Nanobody substitutions against a bacterial DUF3303 domain-containing protein

The target was a bacterial DUF3303 domain-containing protein: MRMLLKVQMEVEAANRAIKDGSLPKIIQRFTEAAKPEGVWFTALGGKRTMVAVFDLASTAQIPPLAEPFFTELNASFEINPAMDAADLQAGLSKL

The starting nanobody, numbered sequentially along its chain, was: DVQLVESGGGLVQAGGSLRLSCAASGFTLKSSYVYWGRQAPGKGREWVSGIIVAMNYIAYASSVKGRFTISRDNAKNTLYLQMNNLKPEDTALYYCAKFDADGGDARGYWGQGTQVTVSS

Here is the predicted structure of the unmutated complex.
Amino acid sequence: MRMLLKVQMEVEAANRAIKDGSLPKIIQRFTEAAKPEGVWFTALGGKRTMVAVFDLASTAQIPPLAEPFFTELNASFEINPAMDAADLQAGLSKL
Amino acid sequence: DVQLVESGGGLVQAGGSLRLSCAASGFTLKSSYVYWGRQAPGKGREWVSGIIVAMNYIAYASSVKGRFTISRDNAKNTLYLQMNNLKPEDTALYYCAKFDADGGDARGYWGQGTQVTVSS
Repeated sequence: MRMLLKVQMEVEAANRAIKDGSLPKIIQRFTEAAKPEGVWFTALGGKRTMVAVFDLASTAQIPPLAEPFFTELNASFEINPAMDAADLQAGLSKL
Repeated sequence: DVQLVESGGGLVQAGGSLRLSCAASGFTLKSSYVYWGRQAPGKGREWVSGIIVAMNYIAYASSVKGRFTISRDNAKNTLYLQMNNLKPEDTALYYCAKFDADGGDARGYWGQGTQVTVSS
């Protein structure tokens, strides 16, 4: 199932992770596990934010995907199903 | 087997430049997080610079930002560190490393290193 992920990093935790080089390790761990089709970096609500789109094969993947962001970045981890244009069109055609 | 072989170290005067190379085998740089670290005599290891190759995400330690440039050549499977405006405090054994997500933080692959000595 295609998922939209938004991870908002706590400001001081992200500052530390940038300075000591641990932020790239956390990102790489996620990309190896989730193999996202896209990853973007932005600022939302005044916090450094990673946005990713990936295929979730099982909800059992959620805890191991989320844990590094929670424990190392004190981050929020928001995950929702995402429709591409074809999915949206197919769904709307049933109305 | 994963192997990382550093080269390009040497003795240089302050203000000088060196280019380090890290030849990688047993994995492709394209799908990896690879980085340079250094260890001065009697001190712990210090992260210097890294790259998530697939994303072209590059990061530097504050002590080297603006002076050092990390790069790679995916065809040669080689990582580089261009070091400009070198200072005596940059004297260290420089090594390259591959992040291993499956091995956790206690595990990594790194080379034997190449010595950089900056004289005042």

Every structure and outcome here came from computation, not from an experiment.

1. It seemed that Y57->L with D105->I, placed in the starting nanobody, our initial reference, was very unfavorable to predicted binding. In the reference, Y57 in CDR2 lay against target P24 and I27, and D105 in CDR3 formed a salt bridge with target R29. The mutant could not be placed reliably, and losing the ring, the charge or both may have been responsible.

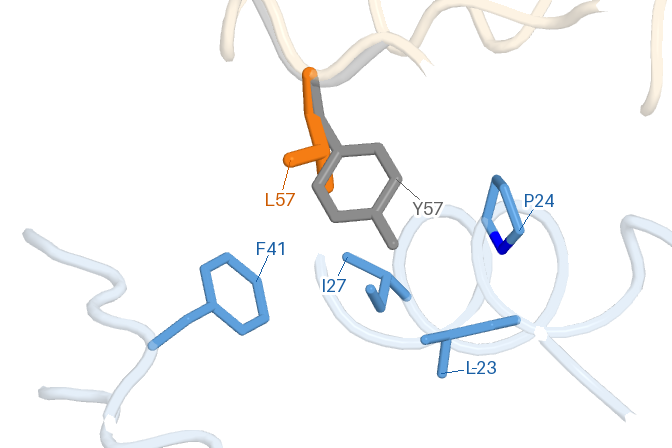
Y57->L is overlaid on the reference pose near target L23, P24, I27 and F41, with the old side chain gray, the new one orange and target residues blue. In every panel, a dashed line is a polar contact in that particular model; only those that persist from model to model count as bonds in the text.

2. With S31->I and S32->G in CDR1, the modelled interaction suffered badly. Binder S31 had made a backbone hydrogen bond to target Q28, which binder S32 only grazed. No dependable pose emerged, but a branched side chain beside a flexible glycine might have disturbed the loop.

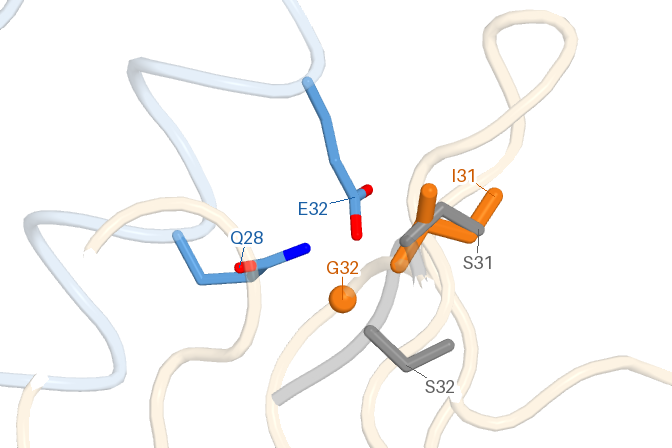
S31->I and S32->G are overlaid on the reference pose beside target Q28 and E32.

3. The model suggested that I52->V in CDR2 left affinity lower than before. The isoleucine had rested on target P24 and I27. Valine is one carbon smaller, but with the mutant's position uncertain, the contacts could not explain why that mattered in this sequence.

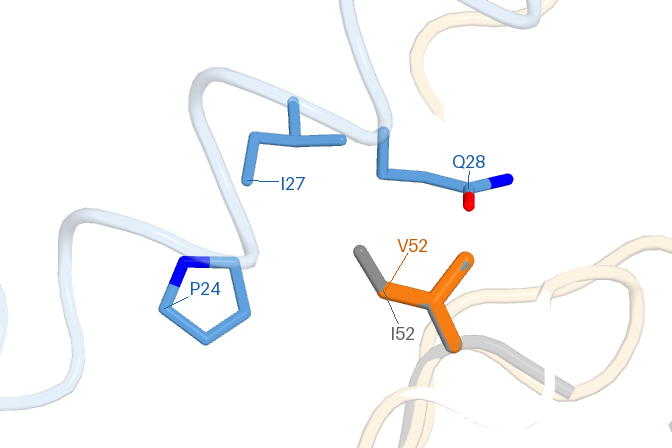
I52->V is overlaid on the reference pose near target P24, I27 and Q28.

4. The mutant carrying S31->Q and F99->Q was predicted to bind less tightly than the reference. F99 in CDR3 had spread its ring across target K25, Q28 and R29, whose side chains offer nonpolar stems beneath their polar tips. Glutamine might cover those poorly, although the new pose was unreliable and the CDR1 substitution could have contributed.

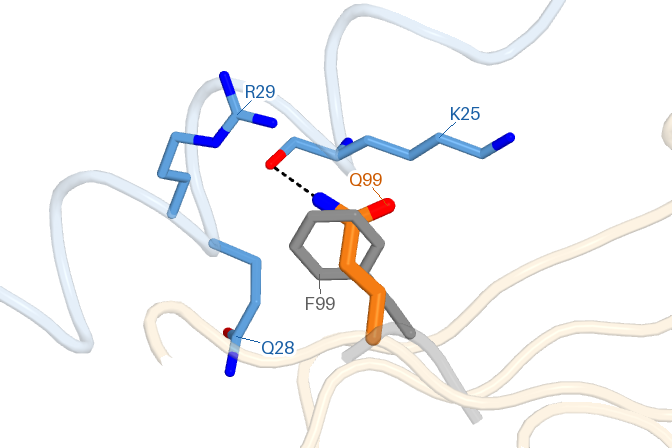
F99->Q is shown with target K25, Q28 and R29.

5. Next came G104->L in CDR3, a large computed regression from the reference. The glycine had no consistent contact with the target, and the mutant had no clear pose. Glycine allows backbone shapes that leucine does not, so the cost may have come through the loop's conformation.

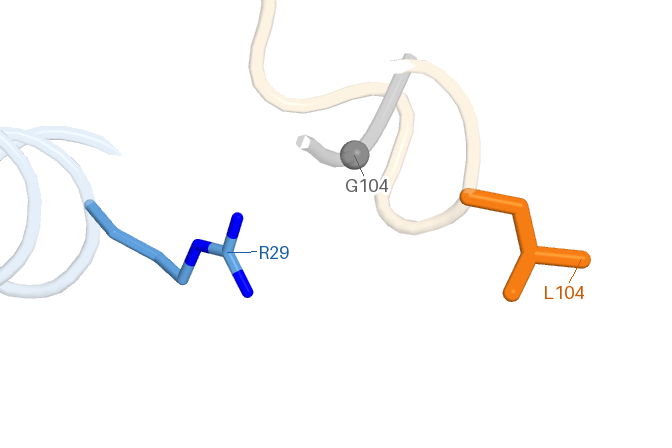
G104->L is overlaid on the reference pose near target R29.

6. Placing Y35->Q and Y57->I in the reference appeared highly unfavorable to modelled binding. Y35 in CDR1 had leaned on target K25, while binder Y57 covered target P24 and I27. The replacements' contacts were uncertain. Removing two broad rings plausibly weakened the packing, but their effects could not be separated.

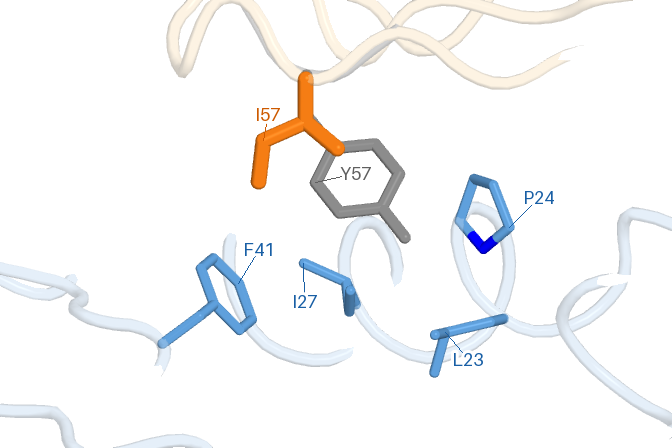
Y57->I is overlaid on the reference pose near target L23, P24, I27 and F41.

7. For the mutant with Y35->V and Y57->W, the predicted interaction suffered greatly. The same tyrosine contacts were at stake, and again no trustworthy pose emerged. Valine may have been too short to reach target K25, or tryptophan too bulky beside target P24 and I27.

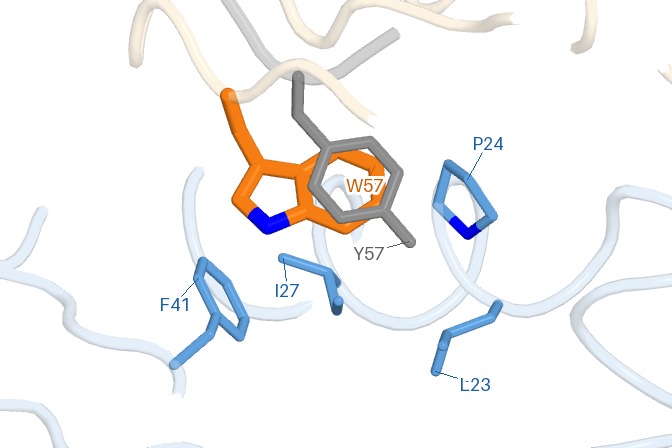
Y57->W is shown with target L23, P24, I27 and F41.

8. According to the model, F99->I left affinity far lower than before. This time the ring lying on target K25, Q28 and R29 was replaced alone. Although the mutant's placement was doubtful, the result suggested that hydrophobicity was not enough and that the flat aromatic shape mattered.

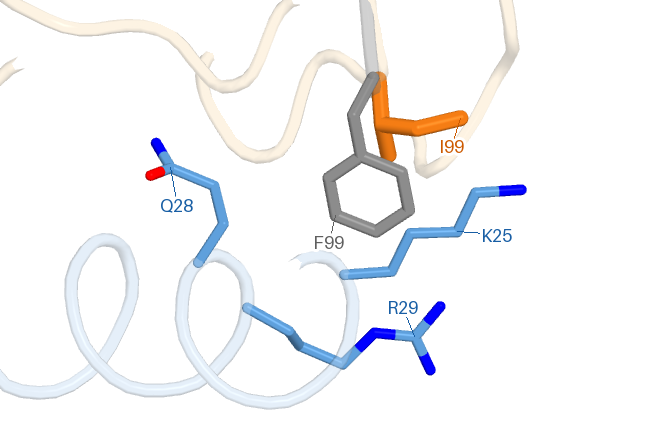
F99->I is overlaid on the reference pose beside target K25, Q28 and R29.

9. Taken alone, M55->I in CDR2 was expected to give tighter binding than the reference. Methionine had touched target I27 in the helix and V39 and F41 in a strand, whereas isoleucine kept only V39. Elsewhere, binder I52 gained target Q28, and framework W47 lost target D20. These contacts did not explain the gain, though a stiffer hydrophobic side chain may have helped. This mutant became the reference.

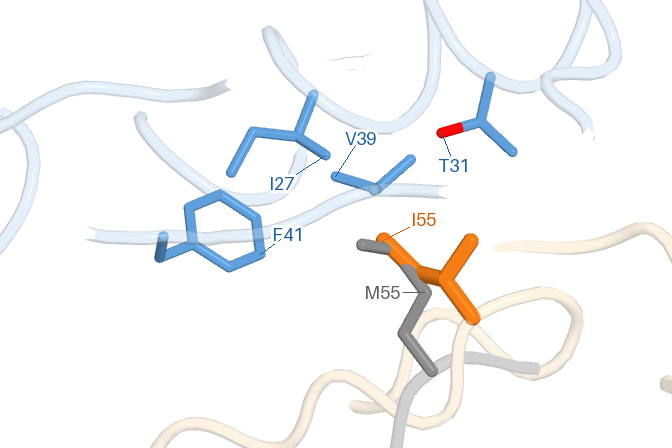
M55->I is shown with target I27, T31, V39 and F41.

10. It seemed that I52->V, placed in this new reference, was favorable to predicted binding. Valine kept target P24 and Q28 but released I27. Binder Y33 gained a backbone hydrogen bond to target Q28, binder I55 reached target T31, and binder Y57 lost a contact with target F41. The same substitution had hurt alongside M55, so its effect depended on that neighbor, perhaps because V52 and I55 together let the loop settle differently. Both were carried forward.

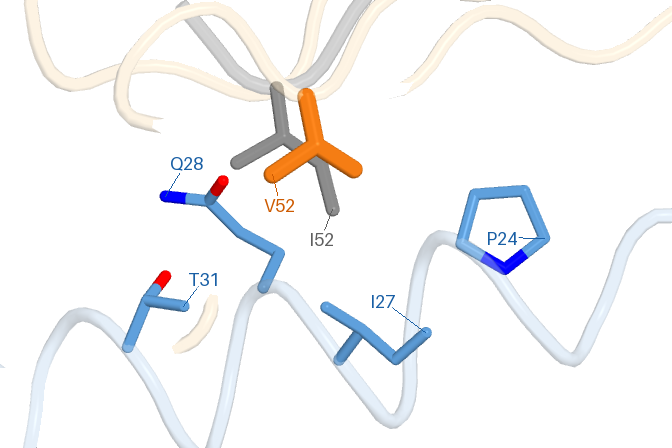
I52->V is shown with target P24, I27, Q28 and T31.

11. With S31->N in CDR1 and G108->D in CDR3, the modelled interaction benefited. Asparagine preserved the backbone hydrogen bond to target Q28. Where glycine had made no lasting contact, aspartate formed a salt bridge with target K25, and binder Y35 regained its contact with that lysine. The new charge pair was a plausible cause, but neither substitution was tested alone. Both entered the reference.

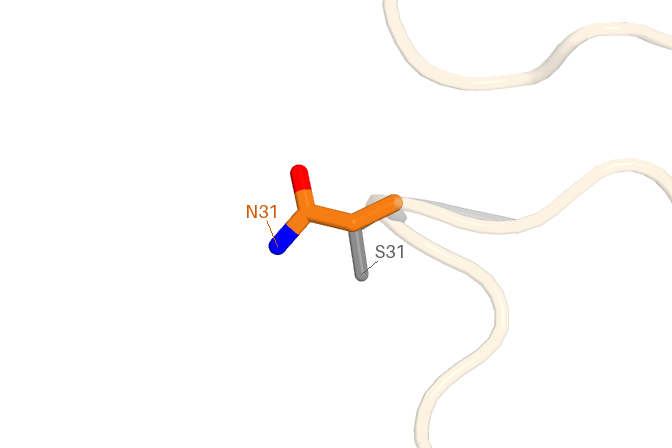
S31->N is shown, with no target residue near enough to be drawn.

12. The model suggested that I55->H left affinity much lower than before. In the reference, isoleucine sat against target T31, V39 and F41. Histidine kept V39 and hydrogen-bonded to T31, but lost F41. Binder V52 also lost target Q28. In CDR3, A101 traded its backbone hydrogen bond to target R29 for packing, D105 lost its salt bridge, by now with target K25, and D100 approached the like-charged target E32. A polar ring probably suited the largely hydrophobic patch poorly.

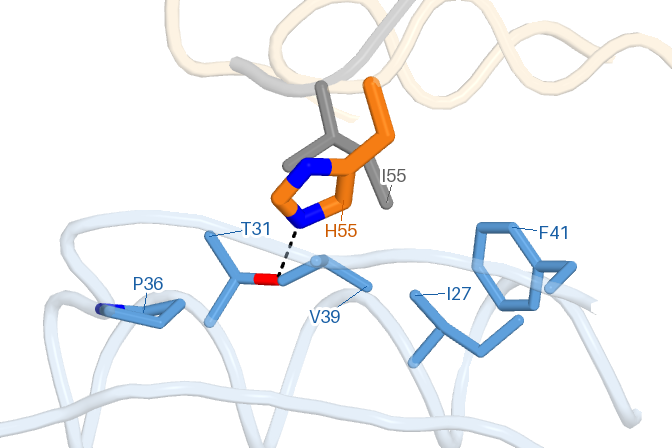
I55->H is shown with target I27, T31, V39 and F41.

13. Taken together, V52->L and Y57->L were predicted to make binding far weaker than in the reference. Binder residue 52 kept target Q28 but exchanged P24 for I27. Binder L57 merely brushed target I27, where tyrosine had covered L23, P24 and I27. The backbone hydrogen bonds of binder Y33 and A101 disappeared, as did the contact of binder I55 with target V39. Losing the ring was a likely contributor, though Y57 was never replaced alone.

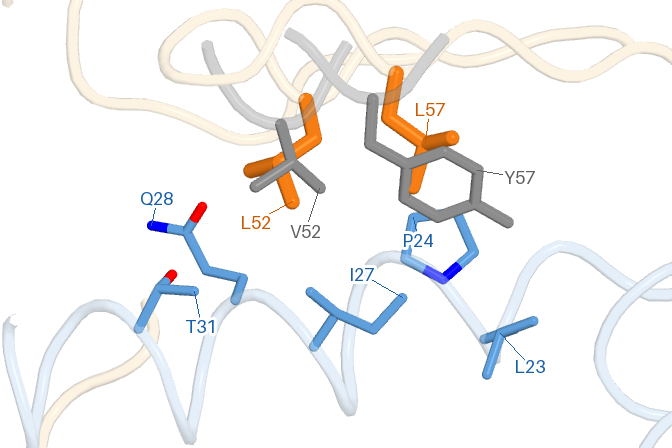
V52->L and Y57->L are shown with target L23, P24, I27, Q28 and T31.

14. Next came Y33->I in CDR1, a steep regression in computed binding. The tyrosine had lain across target P24, K25 and Q28, with a backbone hydrogen bond to Q28. The mutant's pose was unresolved, but a shorter, branched side chain presumably could not span that stretch of helix.

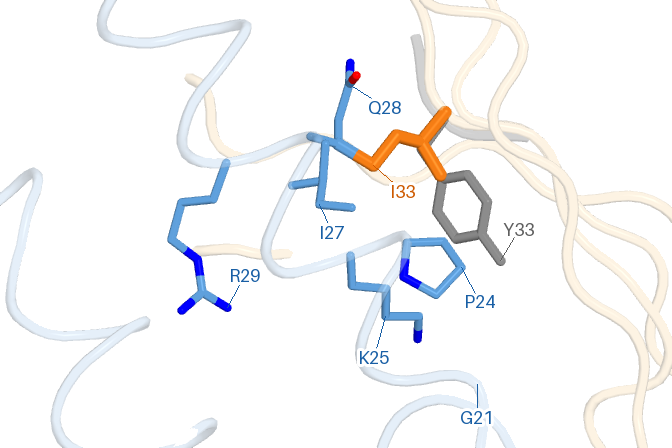
Y33->I is shown with nearby target residues, including P24, K25 and Q28.

15. Placing D102->S in the reference's CDR3 seemed unfavorable to predicted binding. Aspartate had no stable target contact, and serine only skimmed target E32. However, binder D100 moved near that same acidic residue, binder D105 lost its salt bridge to target K25, and binder A101 exchanged its hydrogen bond to target R29 for packing. The cost may therefore have come from a rearranged loop.

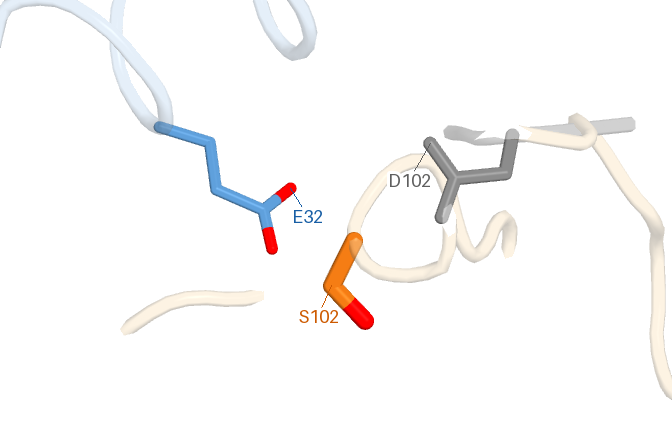
D102->S is shown near target E32, with the old binder overlaid on the new pose.

16. With N31->D in CDR1, the modelled interaction was essentially unaffected. Both residues made the backbone hydrogen bond to target Q28, which probably explains why the added charge mattered little. The reference kept N31.

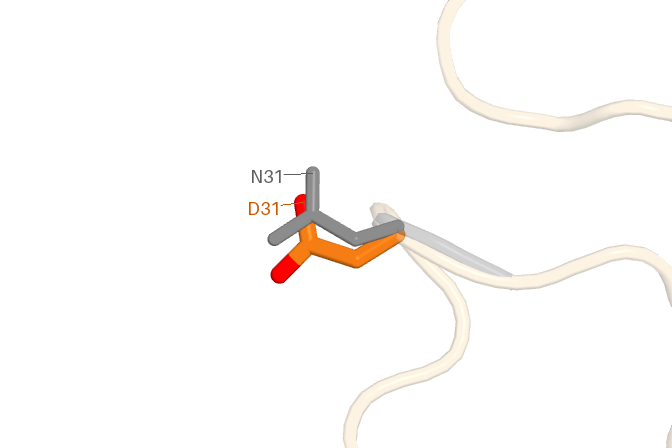
N31->D is shown, with no target residue near enough to be drawn.

The best design was mutant 11, which carried S31->N, I52->V, M55->I and G108->D and was predicted to bind far better than the start: DVQLVESGGGLVQAGGSLRLSCAASGFTLKNSYVYWGRQAPGKGREWVSGIVVAINYIAYASSVKGRFTISRDNAKNTLYLQMNNLKPEDTALYYCAKFDADGGDARDYWGQGTQVTVSS

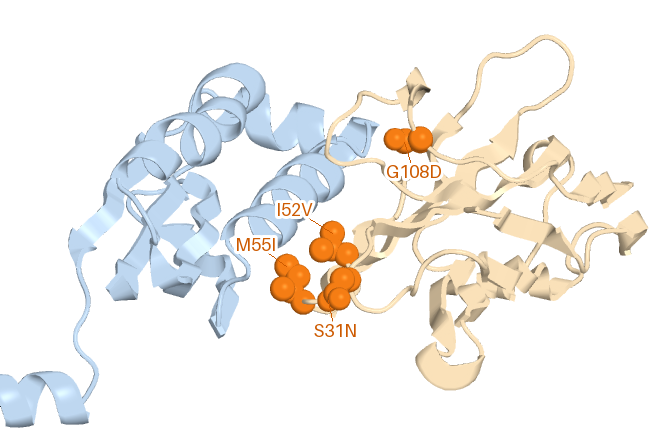
The final complex is shown with the target pale blue, the binder pale orange and the side chains that differ from the start as orange spheres.

What did this target want from a binder? The predictions favored aromatic side chains over the target helix from L23 to Q28. Single substitutions supported this for binder Y33 and F99, while the evidence for Y35 and Y57 came only from paired ones. In CDR2, they favored hydrophobic, branched I55 against target T31, V39 and F41, and the small V52 only once I55 was present.

Around that core, the favored design placed acidic D105 and D108 beside target K25. It made backbone hydrogen bonds from binder residues 31 and 33 to target Q28, and from binder A101 to target R29. Asparagine and aspartate served about equally at binder position 31. The predictions argued against trading the binder's interface rings for aliphatic side chains, putting histidine at position 55, or assuming that CDR3 residues such as D102 and G104 were free to change because they made no steady contact.